The target is a SigE family RNA polymerase sigma factor from Streptomyces tateyamensis.

Target sequence: MYKREAVVGDRDEFTEYVSGNAHRLKRVCYLLTGNDADAQDLLQTALAKLYLRWPRVTALGSPDAYVRRVLVTTHRSNLRRHWRREVPTAVAVETGDGGSGTYRADDRLVLQAALMQLSSRQRAVVVLRYYTDLSEQDTAVALNCSTGTVKTLASRGLARLRMLLTTTAGEFGEKSGFQEESHGI

Starting binder sequence: MSEEAREYYDIFREIVFSKELKENKDKLFRVVLEAYFDVNENFTDPEDIKILSKIQLLALLLAVAIKEGDEEEEKKLKEKLKEIFEEEE

Backbone model:
Amino acid sequence: MYKREAVVGDRDEFTEYVSGNAHRLKRVCYLLTGNDADAQDLLQTALAKLYLRWPRVTALGSPDAYVRRVLVTTHRSNLRRHWRREVPTAVAVETGDGGSGTYRADDRLVLQAALMQLSSRQRAVVVLRYYTDLSEQDTAVALNCSTGTVKTLASRGLARLRMLLTTTAGEFGEKSGFQEESHGI
Amino acid sequence: MSEEAREYYDIFREIVFSKELKENKDKLFRVVLEAYFDVNENFTDPEDIKILSKIQLLALLLAVAIKEGDEEEEKKLKEKLKEIFEEEE
Repeated sequence: MYKREAVVGDRDEFTEYVSGNAHRLKRVCYLLTGNDADAQDLLQTALAKLYLRWPRVTALGSPDAYVRRVLVTTHRSNLRRHWRREVPTAVAVETGDGGSGTYRADDRLVLQAALMQLSSRQRAVVVLRYYTDLSEQDTAVALNCSTGTVKTLASRGLARLRMLLTTTAGEFGEKSGFQEESHGI
Repeated sequence: MSEEAREYYDIFREIVFSKELKENKDKLFRVVLEAYFDVNENFTDPEDIKILSKIQLLALLLAVAIKEGDEEEEKKLKEKLKEIFEEEE
């Protein structure tokens, strides 16, 4: 009488976790990768890894932290395998088509274009630390670097993001300076 | 402004100027990014998008200034946001 479906419970718990969290996890993946296709691939790969390990994850009692670490480690493995020669063409990603140098006709904030101008490590640190609220130590573990490196990447990532977003902010009326192809602007 | 857009407008106004921000400054970055996604995923009216996107950009800059500990920039950005909220009323 006491175990109705206990055997299926682990798989039901994983499915329940995914259905309750997939939308937020895809958002993390989108922030890391810069487009829907890559975000979906990252999410699917990470979920497949999590499915195989779910009984261990629930035994440890901390699924959220573990899931975020798997997302990031999977993302880093993808980056090591893919070394993109054509780095994401910021122009092609979906800048607001910049028509007039103000916000687009739909005026969506072009946050993703700014994030993609960070280095991949800076972007990962900013997303993990400040979107997912992961600690510096857990972020260092996820990126396989020191906490000092996490602090440096975070500081540089925030400074770069502020510069990019301030240029976009509209109160400066700025339409252009050439913003592509330059890393150091 | 649609009902959903008014809800987000009011949420941003409360986050930026309420006592909850003073107690929860560290969470502003995440809250702004969640709203950014909600606008991108759920809104189609150009006027709603225009207003919310401008507020979100300034709120994100505010969140960055808070994370950097730049109190002078924080003050300036709050003043800009206040002006916008007064104009959209």

All structures and binding outcomes here were computed by a model, and none was measured.

## Round 1: L33M

The binder mutation L33M was flagged as probably indistinguishable in predicted binding from the starting design, which remained the reference. In the binder's second helix, L33 lay against target L111 and Y131. Methionine kept both and also reached target L31, while binder L61 lost touch with target T166. This hydrophobic patch seemed to accept either side chain.

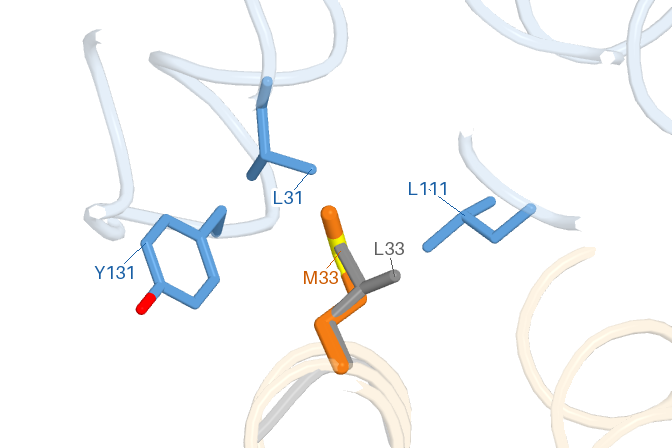
L33M near target L31, L111 and Y131, with the old side chain in gray, the new one in orange and target residues in blue. These views use one predicted model apiece and draw its polar contacts as dashes; the text goes by what most predictions agree on, which may be fewer bonds.

## Round 2: F37Y

The F37Y variant was predicted to associate far less readily than the reference and was dropped. F37, a turn further along the same helix, had nestled against target R27, Y30 and L31. Tyrosine gave no reliable model of the complex. Its added hydroxyl may have been crowded or left without a hydrogen-bond partner, though no contacts could confirm this.

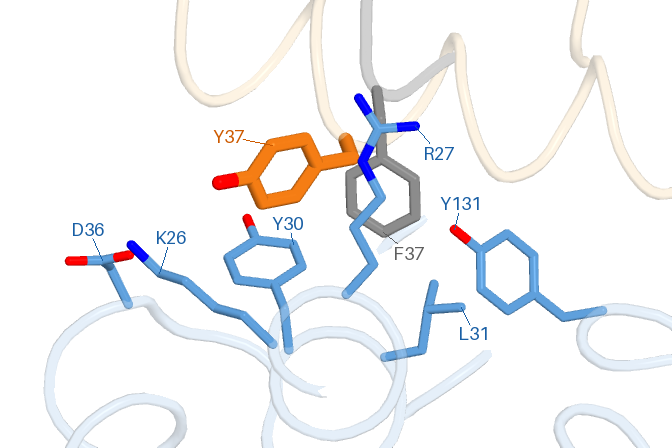
F37Y with target residues including R27, Y30, L31 and Y131.

## Round 3: Y36L

With Y36L, computed binding came out much weaker, and the reference stood. The tyrosine, also in the second helix, had rested on target L109 and L111, whereas leucine only grazed target L31, R108 and Q112. Binder S53 picked up target D107, but binder L33 and L61 lost target L111 and T166, respectively. Hydrophobicity alone seemed insufficient at position 36, where a flat ring may fit better.

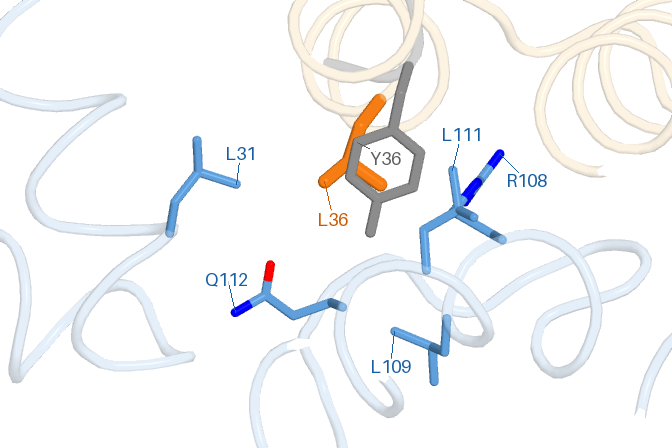
Y36L with target L31, R108, L109, L111 and Q112.

## Round 4: L60H and V64A

The variant with L60H and V64A was annotated as sharply lowering predicted affinity and was set aside. In the binder's third helix, L60 had covered target L111 and L165, and V64 had met target L158 and R162. The variant could not be placed confidently on the target. A polar ring among leucines and a shortened neighbor could each have spoiled the packing, but their effects were not separated.

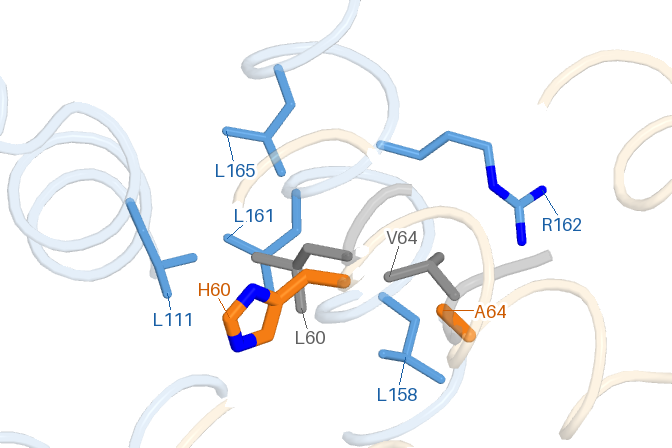
L60H and V64A with target L111, L158, L161, R162 and L165.

## Round 5: K50R and L57M

Carrying K50R and L57M, the modelled complex appeared less stable than the reference, so neither was kept. Both lay in the third helix. Arginine settled against target D107, which lysine had only brushed. Methionine retained leucine's contacts with target L165, T168 and A169 and added target F172. These added contacts did not explain the decline.

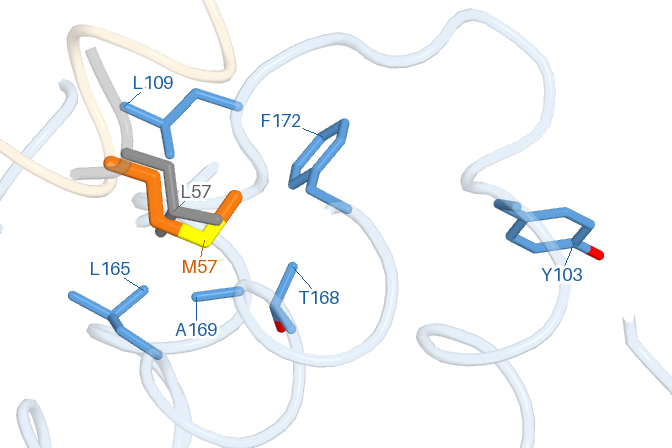
L57M with target residues including L165, T168, A169 and F172.

## Round 6: E34I, Y36E, N40Q and L60M

Together, E34I, Y36E, N40Q and L60M were flagged as probably much looser in predicted binding and were discarded. No dependable bound structure emerged. In the reference, binder E34 formed a salt bridge with target R27 and a hydrogen bond with target Y131, neither possible for an isoleucine side chain. Y36E put a charge where a ring had met target leucines. N40Q lengthened a residue that skimmed target R108, and L60M reshaped one lying on target L111 and L165. No single mutation could be blamed.

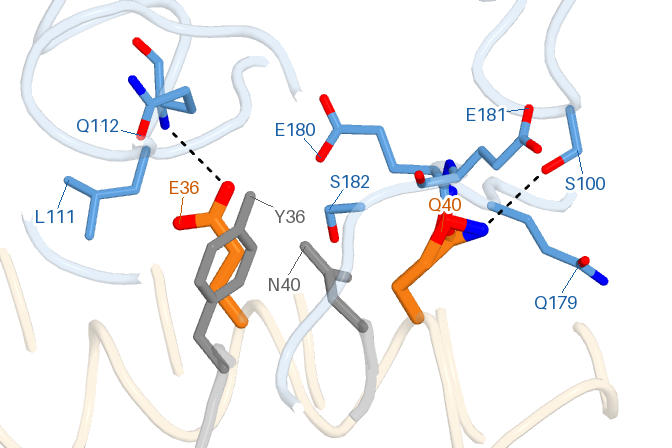
Y36E and N40Q with target residues including L111 and Q112.

## Round 7: L33V, E34V, F37S and L61I

The variant combining L33V, E34V, F37S and L61I was predicted to associate far less readily, leaving the reference unchanged. It too lacked a trustworthy bound structure. Binder positions 33 and 37 lost hydrophobic bulk, position 34 lost the carboxylate that paired with target R27, and L61I altered the branching against target R162, L165 and T166. The combined loss of packing and polar pairing was a plausible cause.

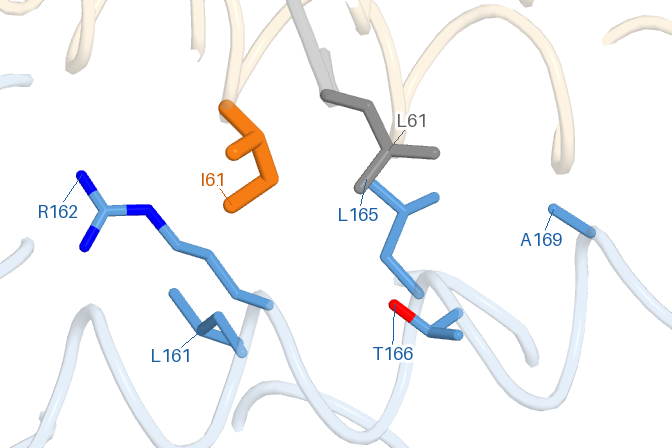
L61I with target L161, R162, L165, T166 and A169.

## Round 8: S53A

With S53A, computed binding came out stronger, and this design became the reference. Serine, in the third helix, had touched target R108, while alanine sat against target D107. Binder Y36 and N40 gained hydrogen bonds to the target backbone at Q112 and R108, respectively. Binder L57 reached target V110, although binder L33 lost target L111. Alanine favors helices and has no hydroxyl to satisfy, which may have helped the binder seat itself.

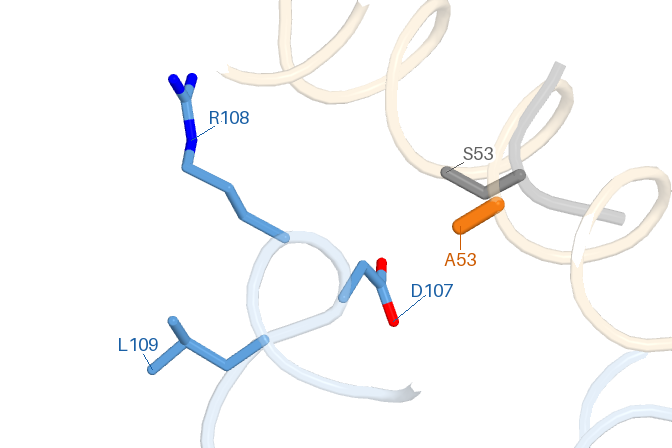
S53A with target D107, R108 and L109.

## Round 9: N40I

Variant N40I was annotated as enhancing predicted affinity and was carried forward. Asparagine, late in the second helix, had packed and hydrogen-bonded with target R108, whereas isoleucine made only glancing contact with target Y30 and R108. Hydrogen bonds from binder Y36 to target Q112 and from binder F43 to target R108 also disappeared, while binder E73 gained contact with target R162. The contacts offered no clear reason for the improvement.

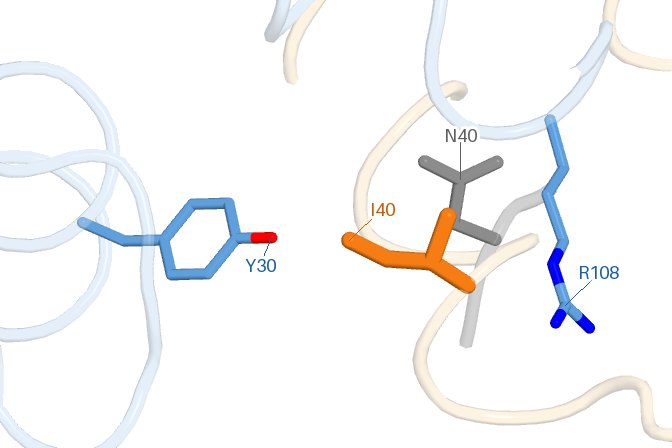
N40I with target Y30 and R108.

## Round 10: F29I and L61R

Carrying F29I and L61R, the modelled complex appeared much less stable, and the pair was dropped. In the second helix, F29 had touched target V126, Y130 and L161; isoleucine touched target Y130 and L158. In the third, arginine kept target L165 and T166 and hydrogen-bonded to the latter, but gave up target R162. Binder L57 also lost target T168 and A169. Repulsion from target R162 may have outweighed the new bond and a few contacts gained elsewhere, though this round did not isolate L61R.

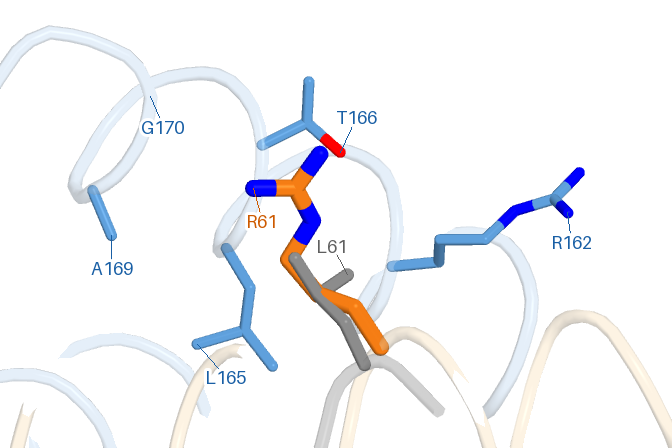
L61R with target residues including R162, L165 and T166.

## Round 11: R30K, Y36H, F37M and K54R

The set R30K, Y36H, F37M and K54R was flagged as probably tighter in predicted binding, and all four entered the reference. Lysine 30 preserved the salt bridge with target D133 but left target Y131. Histidine 36 stayed on target L111 and traded a hydrogen bond to the backbone of target R108 for packing and a hydrogen bond with target Q112. Methionine 37 matched phenylalanine's contacts with target R27, Y30 and L31, and arginine 54, like lysine, lay on target F172.

Binder D26 and L33 gained target Y130, binder F29 moved from target V126 and L161 to L158, and binder E34 lost its salt bridge with target R27. A small polar ring at 36 and a flexible nonpolar chain at 37 may have fitted well, but the credit belonged to the set.

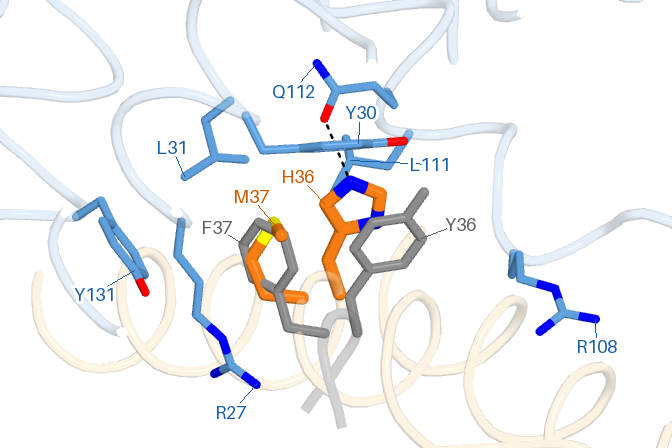
Y36H and F37M with target residues including R27, Y30, L31, L111 and Q112.

## Round 12: F29I and V32A

The variant with F29I and V32A was predicted to associate more readily and became the reference. Isoleucine kept phenylalanine's contacts with target Y130 and L158, and alanine, like valine, hardly reached target L111. Binder M37 gained target Y131, and binder D70 and E73 packed against target R162, while binder I49 and L57 lost target D107 and T168, respectively. Smaller side chains may have let the second helix settle differently. The result also pointed to L61R as the likelier problem in round 10, although the background had changed.

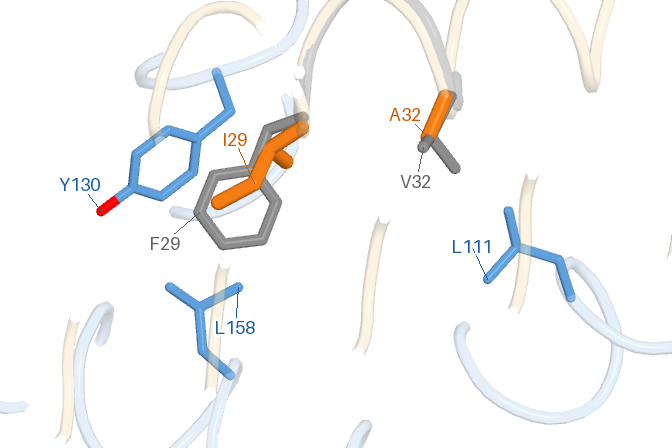
F29I and V32A with target L111, Y130 and L158.

## Round 13: E73A and E88N

With E73A and E88N, computed binding came out about equal to the reference, which was retained. Both lay in the fourth helix. Alanine nearly lost the contact E73 had made with target R162, and neither residue at position 88 engaged the target consistently. Both glutamates seemed peripheral.

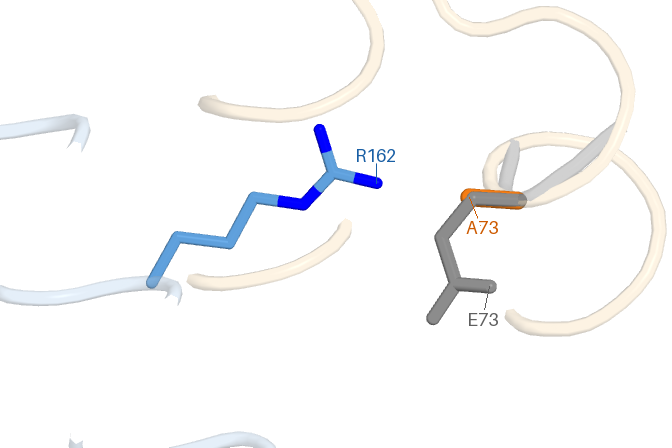
E73A near target R162, with the old binder laid onto the new pose.

## Round 14: L33W and E68L

The variant with L33W and E68L was annotated as greatly lowering predicted affinity and was not kept. Tryptophan added target L31, L111 and L115 to leucine's contacts with target Y130 and Y131, and hydrogen-bonded to the backbone of Y130. E68L, in the third helix, removed a salt bridge with target R162 and left only faint contact with target Y130 and L158. The binder shifted, gaining contacts elsewhere but pulling its D26 and I29 off target Y130. The bulky ring, the missing charge or both may have been responsible.

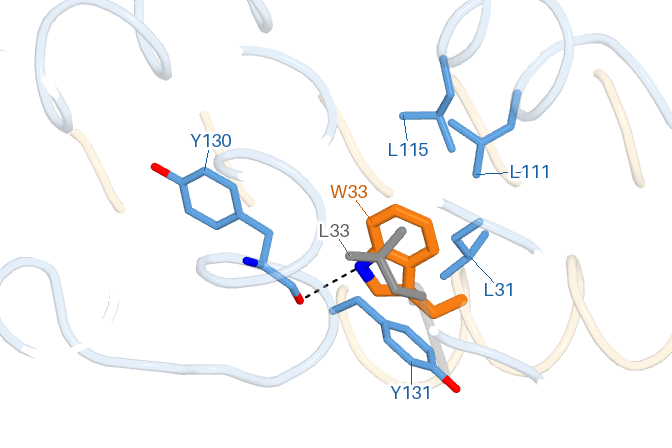
L33W with target L31, L111, L115, Y130 and Y131.

## Round 15: M37E

Carrying M37E, the modelled complex appeared far less stable, and methionine stayed. Glutamate still lay against target R27, Y30 and L31, but lost target Y131 and formed no salt bridge with R27. Binder K30 gained a hydrogen bond to the backbone of target Y131, while binder E41 and E73 lost packing on target R27 and R162, respectively. An unpaired charge in this largely nonpolar site was probably costly, consistent with the result for tyrosine's hydroxyl.

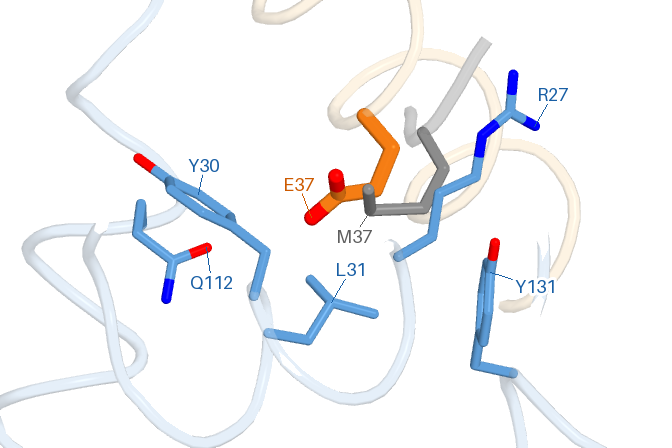
M37E with target R27, Y30, L31, Q112 and Y131.

## Round 16: E41Q

E41Q was flagged as probably indistinguishable from the reference in predicted binding and was not adopted. Late in the second helix, glutamate had formed a salt bridge with target R27 and a hydrogen bond with target H23. Glutamine lost both but still packed against R27 and hydrogen-bonded to it, which apparently sufficed.

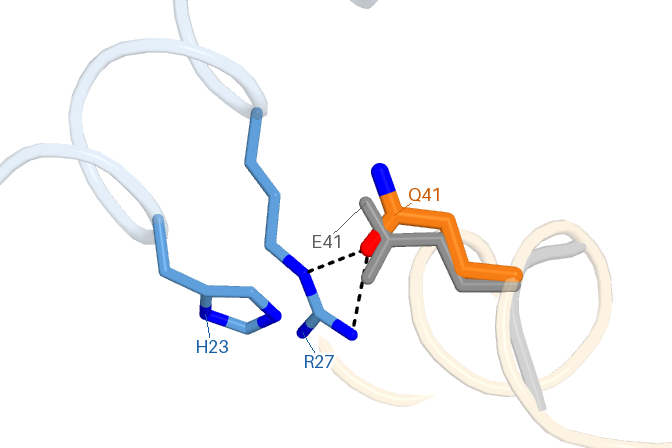
E41Q with target H23 and R27.

## What the predictions favor

The best design came from round 12 and carried F29I, R30K, V32A, Y36H, F37M, N40I, S53A and K54R. It was predicted to bind far better than the starting design, with a confidently modelled interface.

Final binder sequence: MSEEAREYYDIFREIVFSKELKENKDKLIKVALEAHMDVIENFTDPEDIKILARIQLLALLLAVAIKEGDEEEEKKLKEKLKEIFEEEE

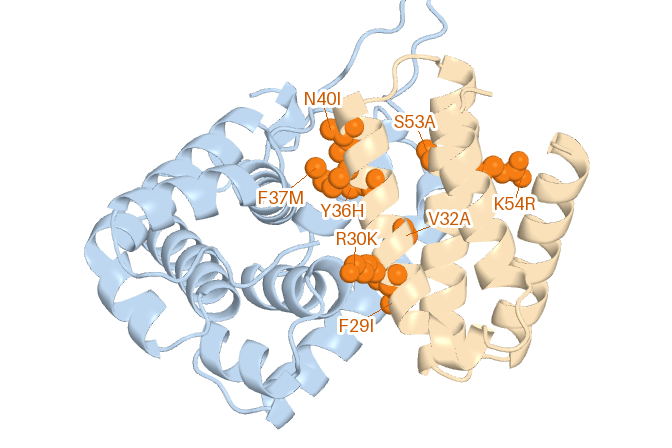
The final complex, with the target in pale blue, the binder in pale orange and side chains that differ from the start as orange spheres.

The binder's second and third helices carried the interface. In the second, the predictions favored a nonpolar residue at 37, methionine or phenylalanine, against target R27, Y30 and L31. They favored a ring at 36 beside target L111, with histidine also bonding to target Q112, and medium hydrophobic side chains at 29 and 33 near target Y130 and Y131. Isoleucine was preferred to asparagine at 40. In the third helix, alanine was preferred to serine at 53, and binder L57, L61 and V64 covered the target surface formed by V110, L111, L158, R162 and L165.

Charge pairs surrounded this core: binder K30 with target D133, binder D38 and E41 with target R27, and binder E68 and D70 with target R162. The charge at 41 appeared dispensable when a hydrogen bond replaced it.

The clearest mutations to avoid were tyrosine or glutamate at binder position 37 and leucine at 36. L61R, L60H with V64A, and L33W with E68L also looked unfavorable, though each was tested only in combination. Extra contacts alone were a poor guide to predicted affinity.